The binder covers a patch of O-acetyl-ADP-ribose deacetylase where helices bearing charged and polar side chains lie beside loops with a mix of small, polar, charged and hydrophobic residues.

Target sequence: MERKINNTLITLIEGDITEIAADAIVNAANAALQLGAGVAGAIRRKGGSGIQDECDRIGGTYVGGAVITSGGNLKAKYVIHAVGPRMGEGDEDMKLESATINSLKLADEHKLKSIAFPAISTGIFGYPLPRCAKIMLGAAKKYLDGETSIQNVIFCLYGQSAYQEFKNALNDIF

Starting minibinder, 70 residues: MEREERERRRHALAELDDMAEFVGERGAKVKNPEERARIARHALRVFVKEALLMGIPAAEAEAIFNKYQN

The two are predicted to dock like this:
């Protein structure tokens, strides 16, 4: 499923984000930048230990922040580690929006043409899928309304349920 | 429902085991014992936090983590 905003194509796919050959893929990271479970686990297993070495040199970031590393052995050239909120911590919607926007800013700063997002914070952090879809797609629309060199923003959803929620939100927002 | 909970627990334990092994392998490369201990204490805190979110008790998570520490 696709939508266009200015010169950027937004694409929804169902699949494994670690197999996406975008310039960057986004990791659903924790603030310590220690590759944990879920998307981070897949990145750890497929990308090799060098990604964690880079994360260790960075040392961490705040909730709502994002940092960039190499993609190691992944098809993507880079990993952008976006730190989404845990449900219950407060200001979750703003923090998820911030993590999404900061990831797009990093992609532009590095002159990347494509970036792939998972549904941030919807795993063990507990963010509800419909709310995640609205916040992340809304943040992307807000950012892409401005000046950007990004040509492709991919939302790579794990499973049909997540795909359908992002499809519903995309139709509502665009 | 009970079957799904057992399956989720099994997957969580497998994920934690993989994480603990990864952290242990990386820690073994740190030559300075005091630095290695500091890194391990920090990694343990993060590890236990993730385990609790997966529904695995802290004591069980610590046992898994320590399995790969030397």
């Amino acid at each position: 499923m696709e939508r266009k905003i200015n010169n950027t194509l937004i694409t929804l796919i169902e699949g494994d984000i670690t197999e996406i050959a975008a310039d960057a893929i986004v990791n659903a990271a924790n603030a310590a930048l220690q590759l944990g479970a879920g998307v981070a686990g897949a990145i750890r297993r497929k990308g090799g230990s060098g990604i964690q070495d880079e994360c260790d040199r960075i040392g961490g970031t705040y909730v709502g922040g994002a940092v960039i590393t190499s993609g190691g052995n992944l098809k993507a050239k880079y990993v952008i580690h976006a730190v989404g909120p845990r449900m219950g911590e407060g200001d979750e919607d703003m923090k998820l929006e911030s993590a999404t926007i900061n990831s797009l800013k990093l992609a532009d700063e590095h002159k990347l043409k494509s970036i792939a997002f998972p549904a941030i914070s919807t795993g063990i952090f507990g963010y509800p899928l419909p709310r995640c879809a609205k916040i992340m797609l809304g943040a992307a629309k807000k950012y892409l309304d401005g000046e950007t060199s990004i040509q492709n923003v991919i939302f790579c959803l794990y499973g049909q349920s997540a795909y359908q929620e992002f499809k519903n939100a995309l139709n509502d927002i665009f | 429902m009970e079957r799904e909970e057992r399956e989720r627990r099994r997957h969580a334990l497998a994920e934690l085991d993989d994480m603990a092994e990864f952290v242990g392998e990386r820690g073994a490369k740190v030559k300075n014992p005091e630095e290695r201990a500091r890194i391990a204490r920090h990694a343990l805190r993060v590890f236990v936090k993730e385990a609790l979110l997966m529904g695995i008790p802290a004591a069980e998570a610590e046992a898994i983590f320590n399995k790969y520490q030397n």

The binder's first helix lies across target Gly36, Ala37 and the helical residues from Arg44 to Asp56. Its second helix meets target loop residues, including Asn30, Gln34, Arg86, Ile124 and Phe125.

All structures and effects on binding here are computed predictions, and none is measured. Each candidate adds one mutation to the incumbent, the best design so far, and is compared with it.

## Candidate 1

What does glutamine in place of the binder's Phe22 do?

Result: Predicted binding is much weaker. On the first helix, Phe22 rests against target Arg44, Ser49 and Gln52. The mutant cannot be placed reliably, so its contacts are unknown, and the starting design stays.

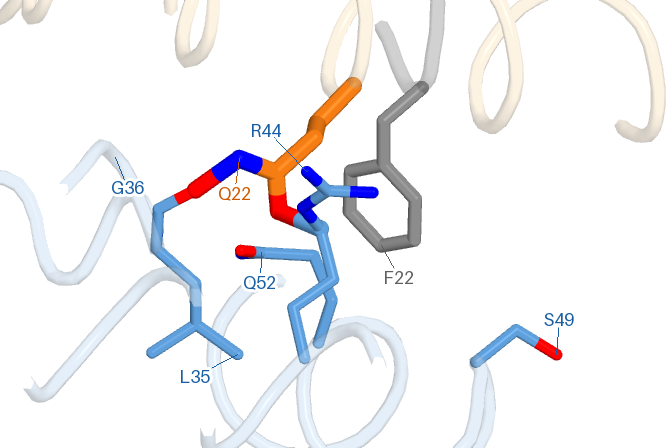
Glutamine (orange) in place of binder Phe22 (gray), with target residues including Arg44, Ser49 and Gln52 in blue. Throughout, dashed lines are the polar contacts of just the one model drawn; the text follows the consensus of the predictions, so the two can differ.

## Candidate 2

How does glutamate in place of Lys49 fare on the binder's second helix?

Result: The modelled interaction gets much stronger. Lys49 holds a positive charge near target Arg86, whereas glutamate forms a salt bridge with it, probably turning repulsion into attraction. Binder Arg26 and His42 also gain contacts with target Ser49 and Gln34, respectively, while binder Val46 leaves target Ala32. Glu49 is carried forward.

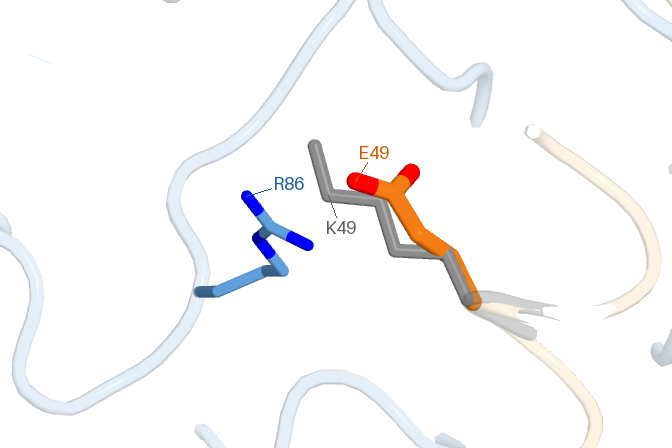
Glutamate in place of binder Lys49, with target Arg86.

## Candidate 3

What about aspartate in place of the binder's Phe22?

Result: This candidate comes out far behind in the prediction. Aspartate touches target Arg44 but not Ser49 or Gln52, and the contacts just gained by binder Arg26 and His42 disappear. Lost packing may contribute, though it need not be the whole explanation.

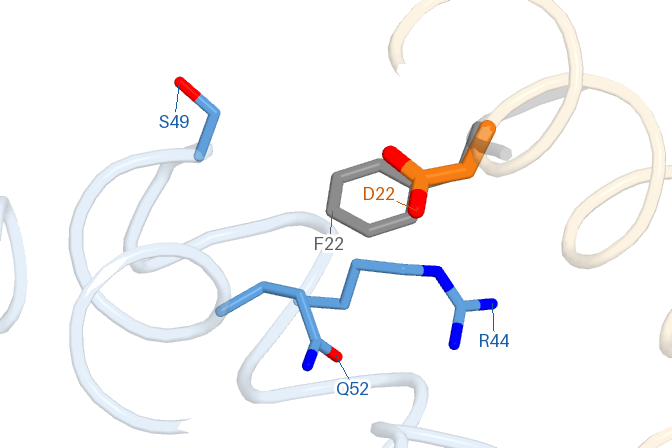
Aspartate in place of binder Phe22, with target Arg44, Ser49 and Gln52.

## Candidate 4

What follows from tyrosine in place of Glu15 on the binder's first helix?

Result: The mutation is expected to reduce affinity sharply. Glu15 lies against target Ala37 and pairs with the charge of Arg45. No dependable pose emerges for the mutant, but neutral tyrosine cannot make that salt bridge, a likely cost.

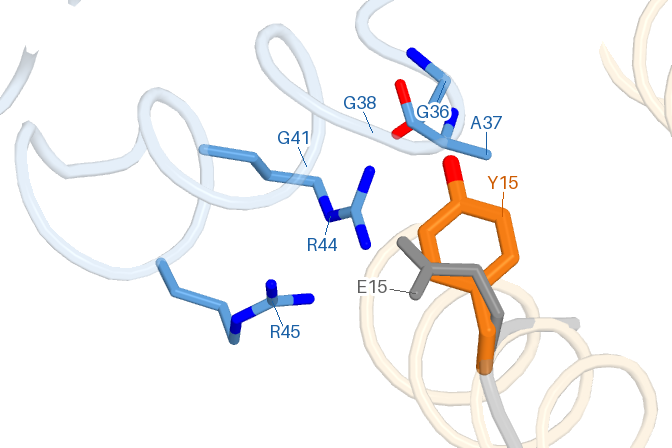
Tyrosine in place of binder Glu15, overlaid on the incumbent's pose, with target Ala37, Gly38 and Arg45.

## Candidate 5

How does lysine in place of Arg26 affect the binder's first helix?

Result: It is predicted to impair binding severely. Arg26 bridges to target Asp53 and Asp56 and touches Ser49 and Gln52. Lysine keeps the charge, yet the binder's placement becomes uncertain, suggesting that positive charge alone is insufficient here.

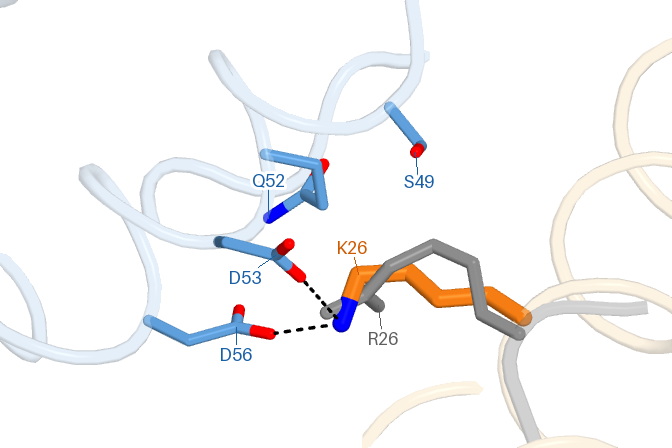
Lysine in place of binder Arg26, with target Ser49, Gln52, Asp53 and Asp56.

## Candidate 6

What happens with tryptophan in place of Met19 on the binder's first helix?

Result: Predicted binding is stronger. Tryptophan keeps methionine's contacts with target Gly36 and Arg44 but drops Ala37, whose backbone also loses a hydrogen bond from binder Glu50. The contacts alone do not explain the gain, though a broad ring may fit well over the backbone that glycine leaves exposed. Trp19 joins the incumbent.

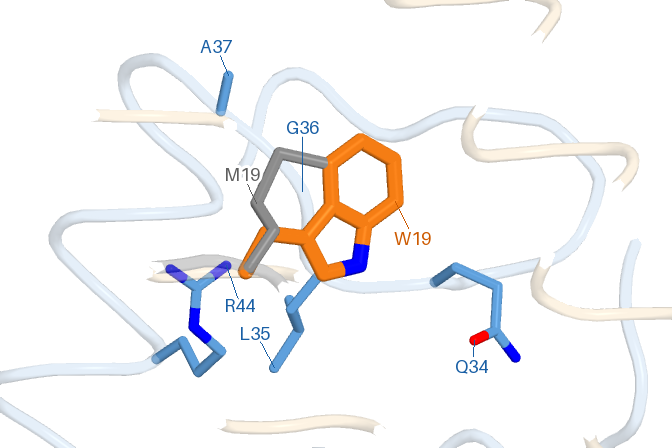
Tryptophan in place of binder Met19, with target Gly36, Ala37 and Arg44.

## Candidate 7

Where does serine in place of the binder's Phe22 rank?

Result: The prediction is about level, and Phe22 stays. Serine retains target Arg44 but gives up Ser49 and Gln52, just as aspartate does, so those losses cannot explain the different outcomes. Binder Trp19, now present, may make the phenyl ring more dispensable, but no candidate isolates that effect.

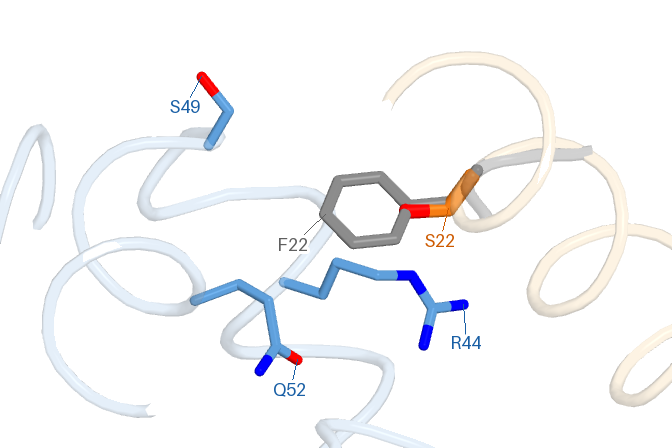
Serine in place of binder Phe22, with target Arg44, Ser49 and Gln52.

## Candidate 8

What does leucine in place of the binder's Trp19 do?

Result: The modelled interaction gets much weaker. Leucine still touches target Gly36 and Arg44, but presumably covers them less fully. Elsewhere, binder Asp18 stops packing against target Arg45, while binder Glu50 regains its hydrogen bond to the target's Ala37 backbone.

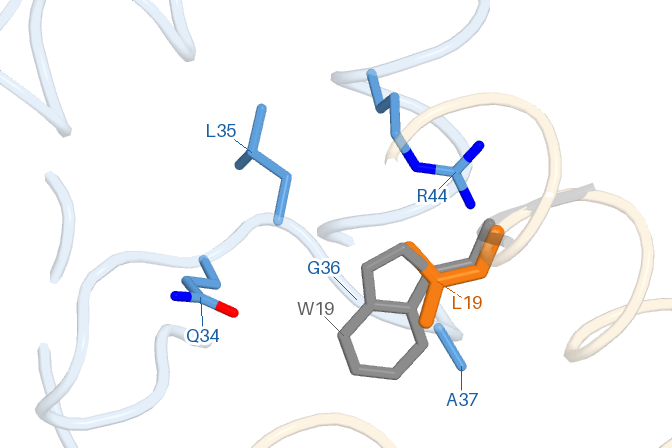
Leucine in place of binder Trp19, with target Gly36, Ala37 and Arg44.

## Candidate 9

And threonine in place of the binder's Trp19?

Result: Expected affinity falls steeply. Threonine keeps target Gly36 and trades packing against Arg44 for a hydrogen bond. The backbone of binder Ala43 gains a hydrogen bond to target Gln34, but binder Glu15 loses one to the target's Gly38 backbone, and binder Asp18 no longer rests on target Arg45. The new polar contacts apparently cannot replace a large ring.

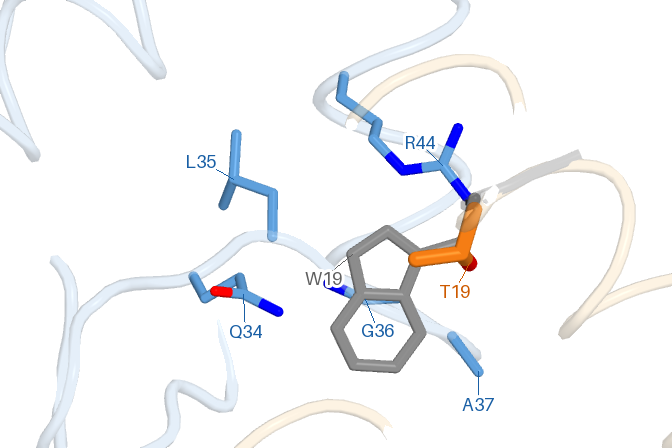
Threonine in place of binder Trp19, with target Gln34, Gly36 and Arg44.

## Candidate 10

How does glutamine in place of Asp18 fare on the binder's first helix?

Result: Predicted binding hardly changes, so Asp18 remains. Salt bridges to target Arg44 and Arg45 give way to a hydrogen bond with Arg45, and binder Trp19 loses touch with target Arg44. A neutral polar partner seems sufficient here.

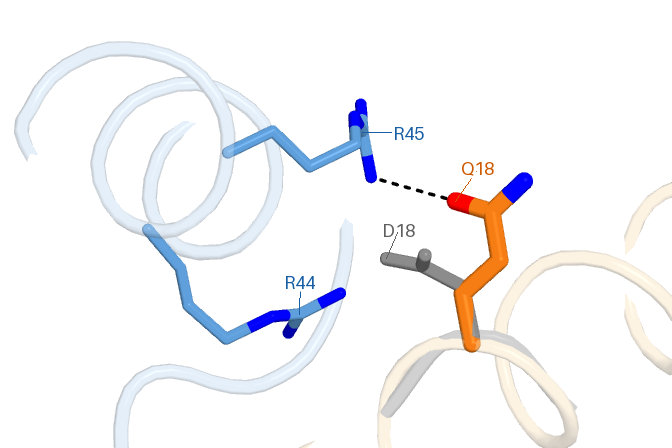
Glutamine in place of binder Asp18, with target Arg44 and Arg45.

## Candidate 11

What comes of histidine in place of the binder's Trp19?

Result: It comes out behind in the prediction. Histidine keeps target Gly36, loses Arg44, and both touches and hydrogen-bonds to Gln34, which also bonds to the backbone of binder Ala43. The smaller ring may replace only part of tryptophan's surface.

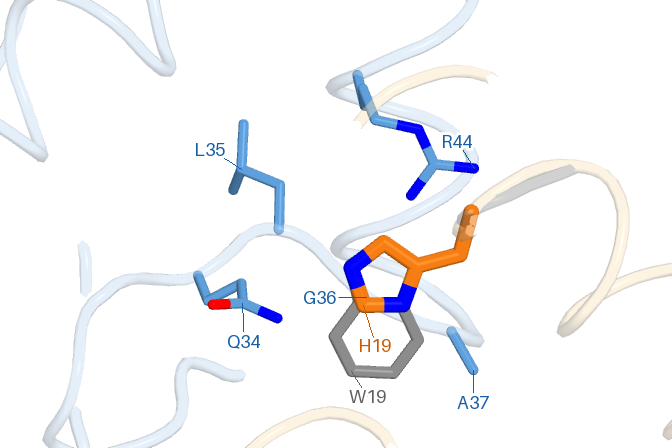
Histidine in place of binder Trp19, with target Gln34, Gly36 and Arg44.

## Candidate 12

What about tyrosine in place of His42 on the binder's second helix?

Result: The modelled interaction is about as strong as before, and His42 stays. Histidine only grazes target Ala32 and Gln34, while tyrosine settles against Ala32. Contact with so small a side chain seems to add little.

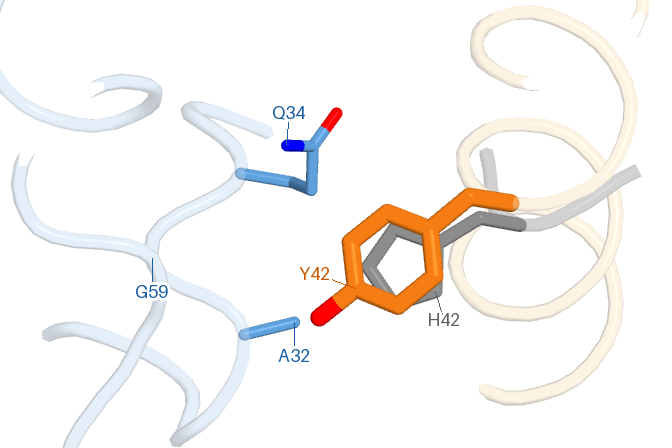
Tyrosine in place of binder His42, with target Ala32, Gln34 and Gly59.

## Candidate 13

What does isoleucine in place of the binder's neighbouring Ala43 do?

Result: The mutation is expected to enhance affinity. Alanine scarcely reaches target Gln34, whereas isoleucine packs against it, plausibly filling space between the second helix and the target loop. Ile43 is carried forward.

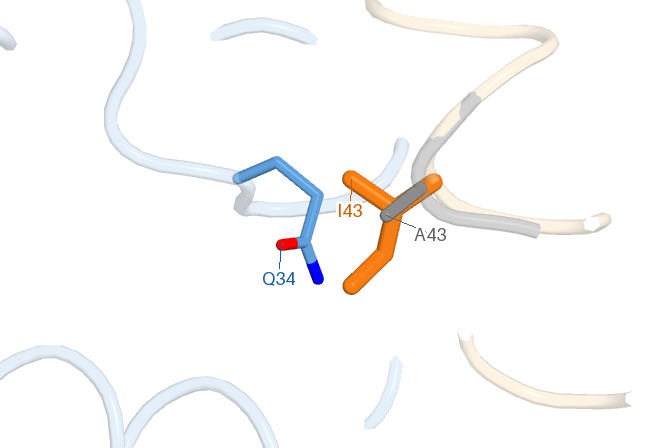
Isoleucine in place of binder Ala43, with target Gln34.

## Candidate 14

How does tyrosine in place of the binder's Trp19 compare?

Result: Predicted binding is weaker. Tyrosine keeps target Gly36 and Arg44, adds Leu35 and hydrogen-bonds to Gln34. However, binder Ile43 and Asp18 lose their packing against target Gln34 and Arg45, respectively, which may outweigh those gains.

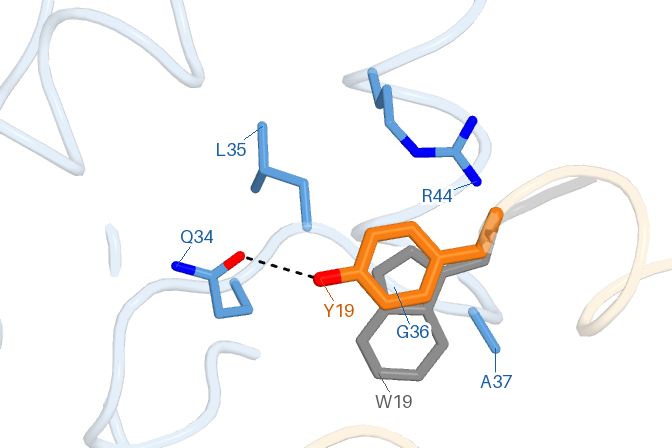
Tyrosine in place of binder Trp19, with target Gln34, Leu35, Gly36 and Arg44.

## Candidate 15

What happens with methionine in place of Phe47 on the binder's second helix?

Result: Expected affinity is essentially unchanged, and Phe47 is kept. Neither side chain makes lasting contact with the target, which probably explains the tie.

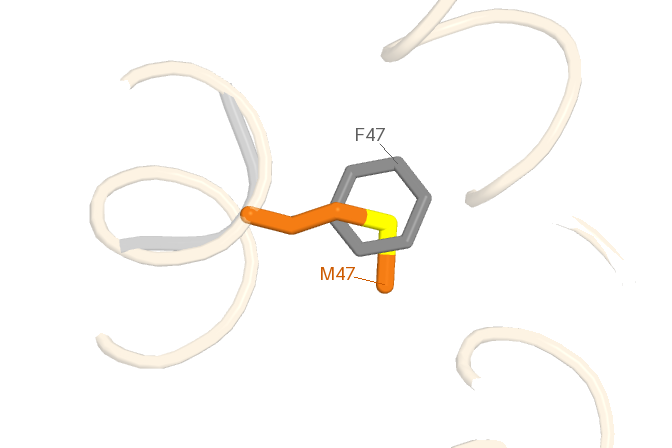
Methionine in place of binder Phe47, with no target residue near enough to show.

## Candidate 16

Where does glutamine in place of the binder's Arg26 rank?

Result: It draws roughly level in the prediction, leaving the incumbent as it is. A hydrogen bond to target Asp53 replaces the salt bridges to Asp53 and Asp56 and the packing against Gln52. The bridges thus look dispensable in this design, and the contacts do not explain why lysine fares so poorly in an earlier one.

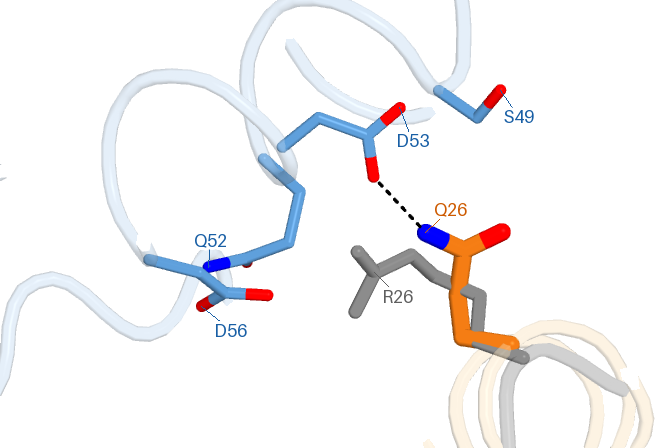
Glutamine in place of binder Arg26, with target Gln52, Asp53 and Asp56.

## What the predictions favor

The best design combines tryptophan in place of Met19, isoleucine in place of Ala43 and glutamate in place of Lys49. Its interface is modelled with confidence, and its predicted binding is much stronger than the starting design's.

Final sequence: MEREERERRRHALAELDDWAEFVGERGAKVKNPEERARIARHILRVFVEEALLMGIPAAEAEAIFNKYQN

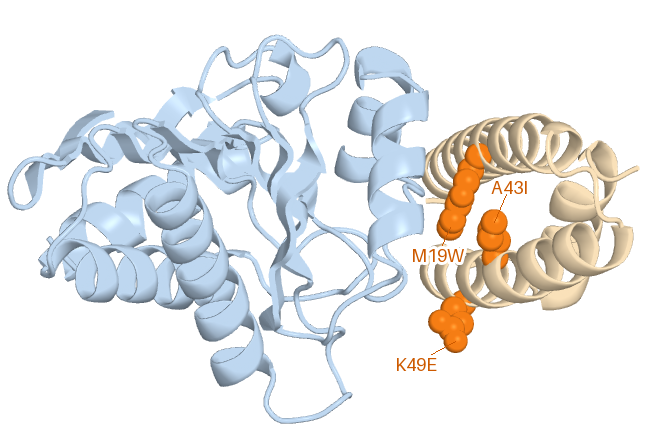
The final complex, with the target pale blue, the binder pale orange, and binder Trp19, Ile43 and Glu49 as orange spheres.

On the binder's first helix, the predictions favor glutamate at 15 beside target Arg45, and tryptophan at 19 over target Gly36 and Arg44. Binder Asp18, Phe22 and Arg26 are retained, although with Trp19 present, glutamine at 18, serine at 22 or glutamine at 26 each does about as well.

On the second helix, they favor a negative charge at 49 facing target Arg86, and a larger hydrophobic side chain, isoleucine, at 43 against target Gln34. Positions 42 and 47 tolerate the mutations tried. Binder Glu50 hydrogen-bonds to target Asn30 and joins binder Leu53 and Met54 around target Ile124, though no candidate tests these positions.

In the binder, the predictions argue against tyrosine at 15, glutamine or aspartate at 22 (both tried only alongside Met19), lysine at 26 or 49, and smaller side chains at 19, especially leucine and threonine.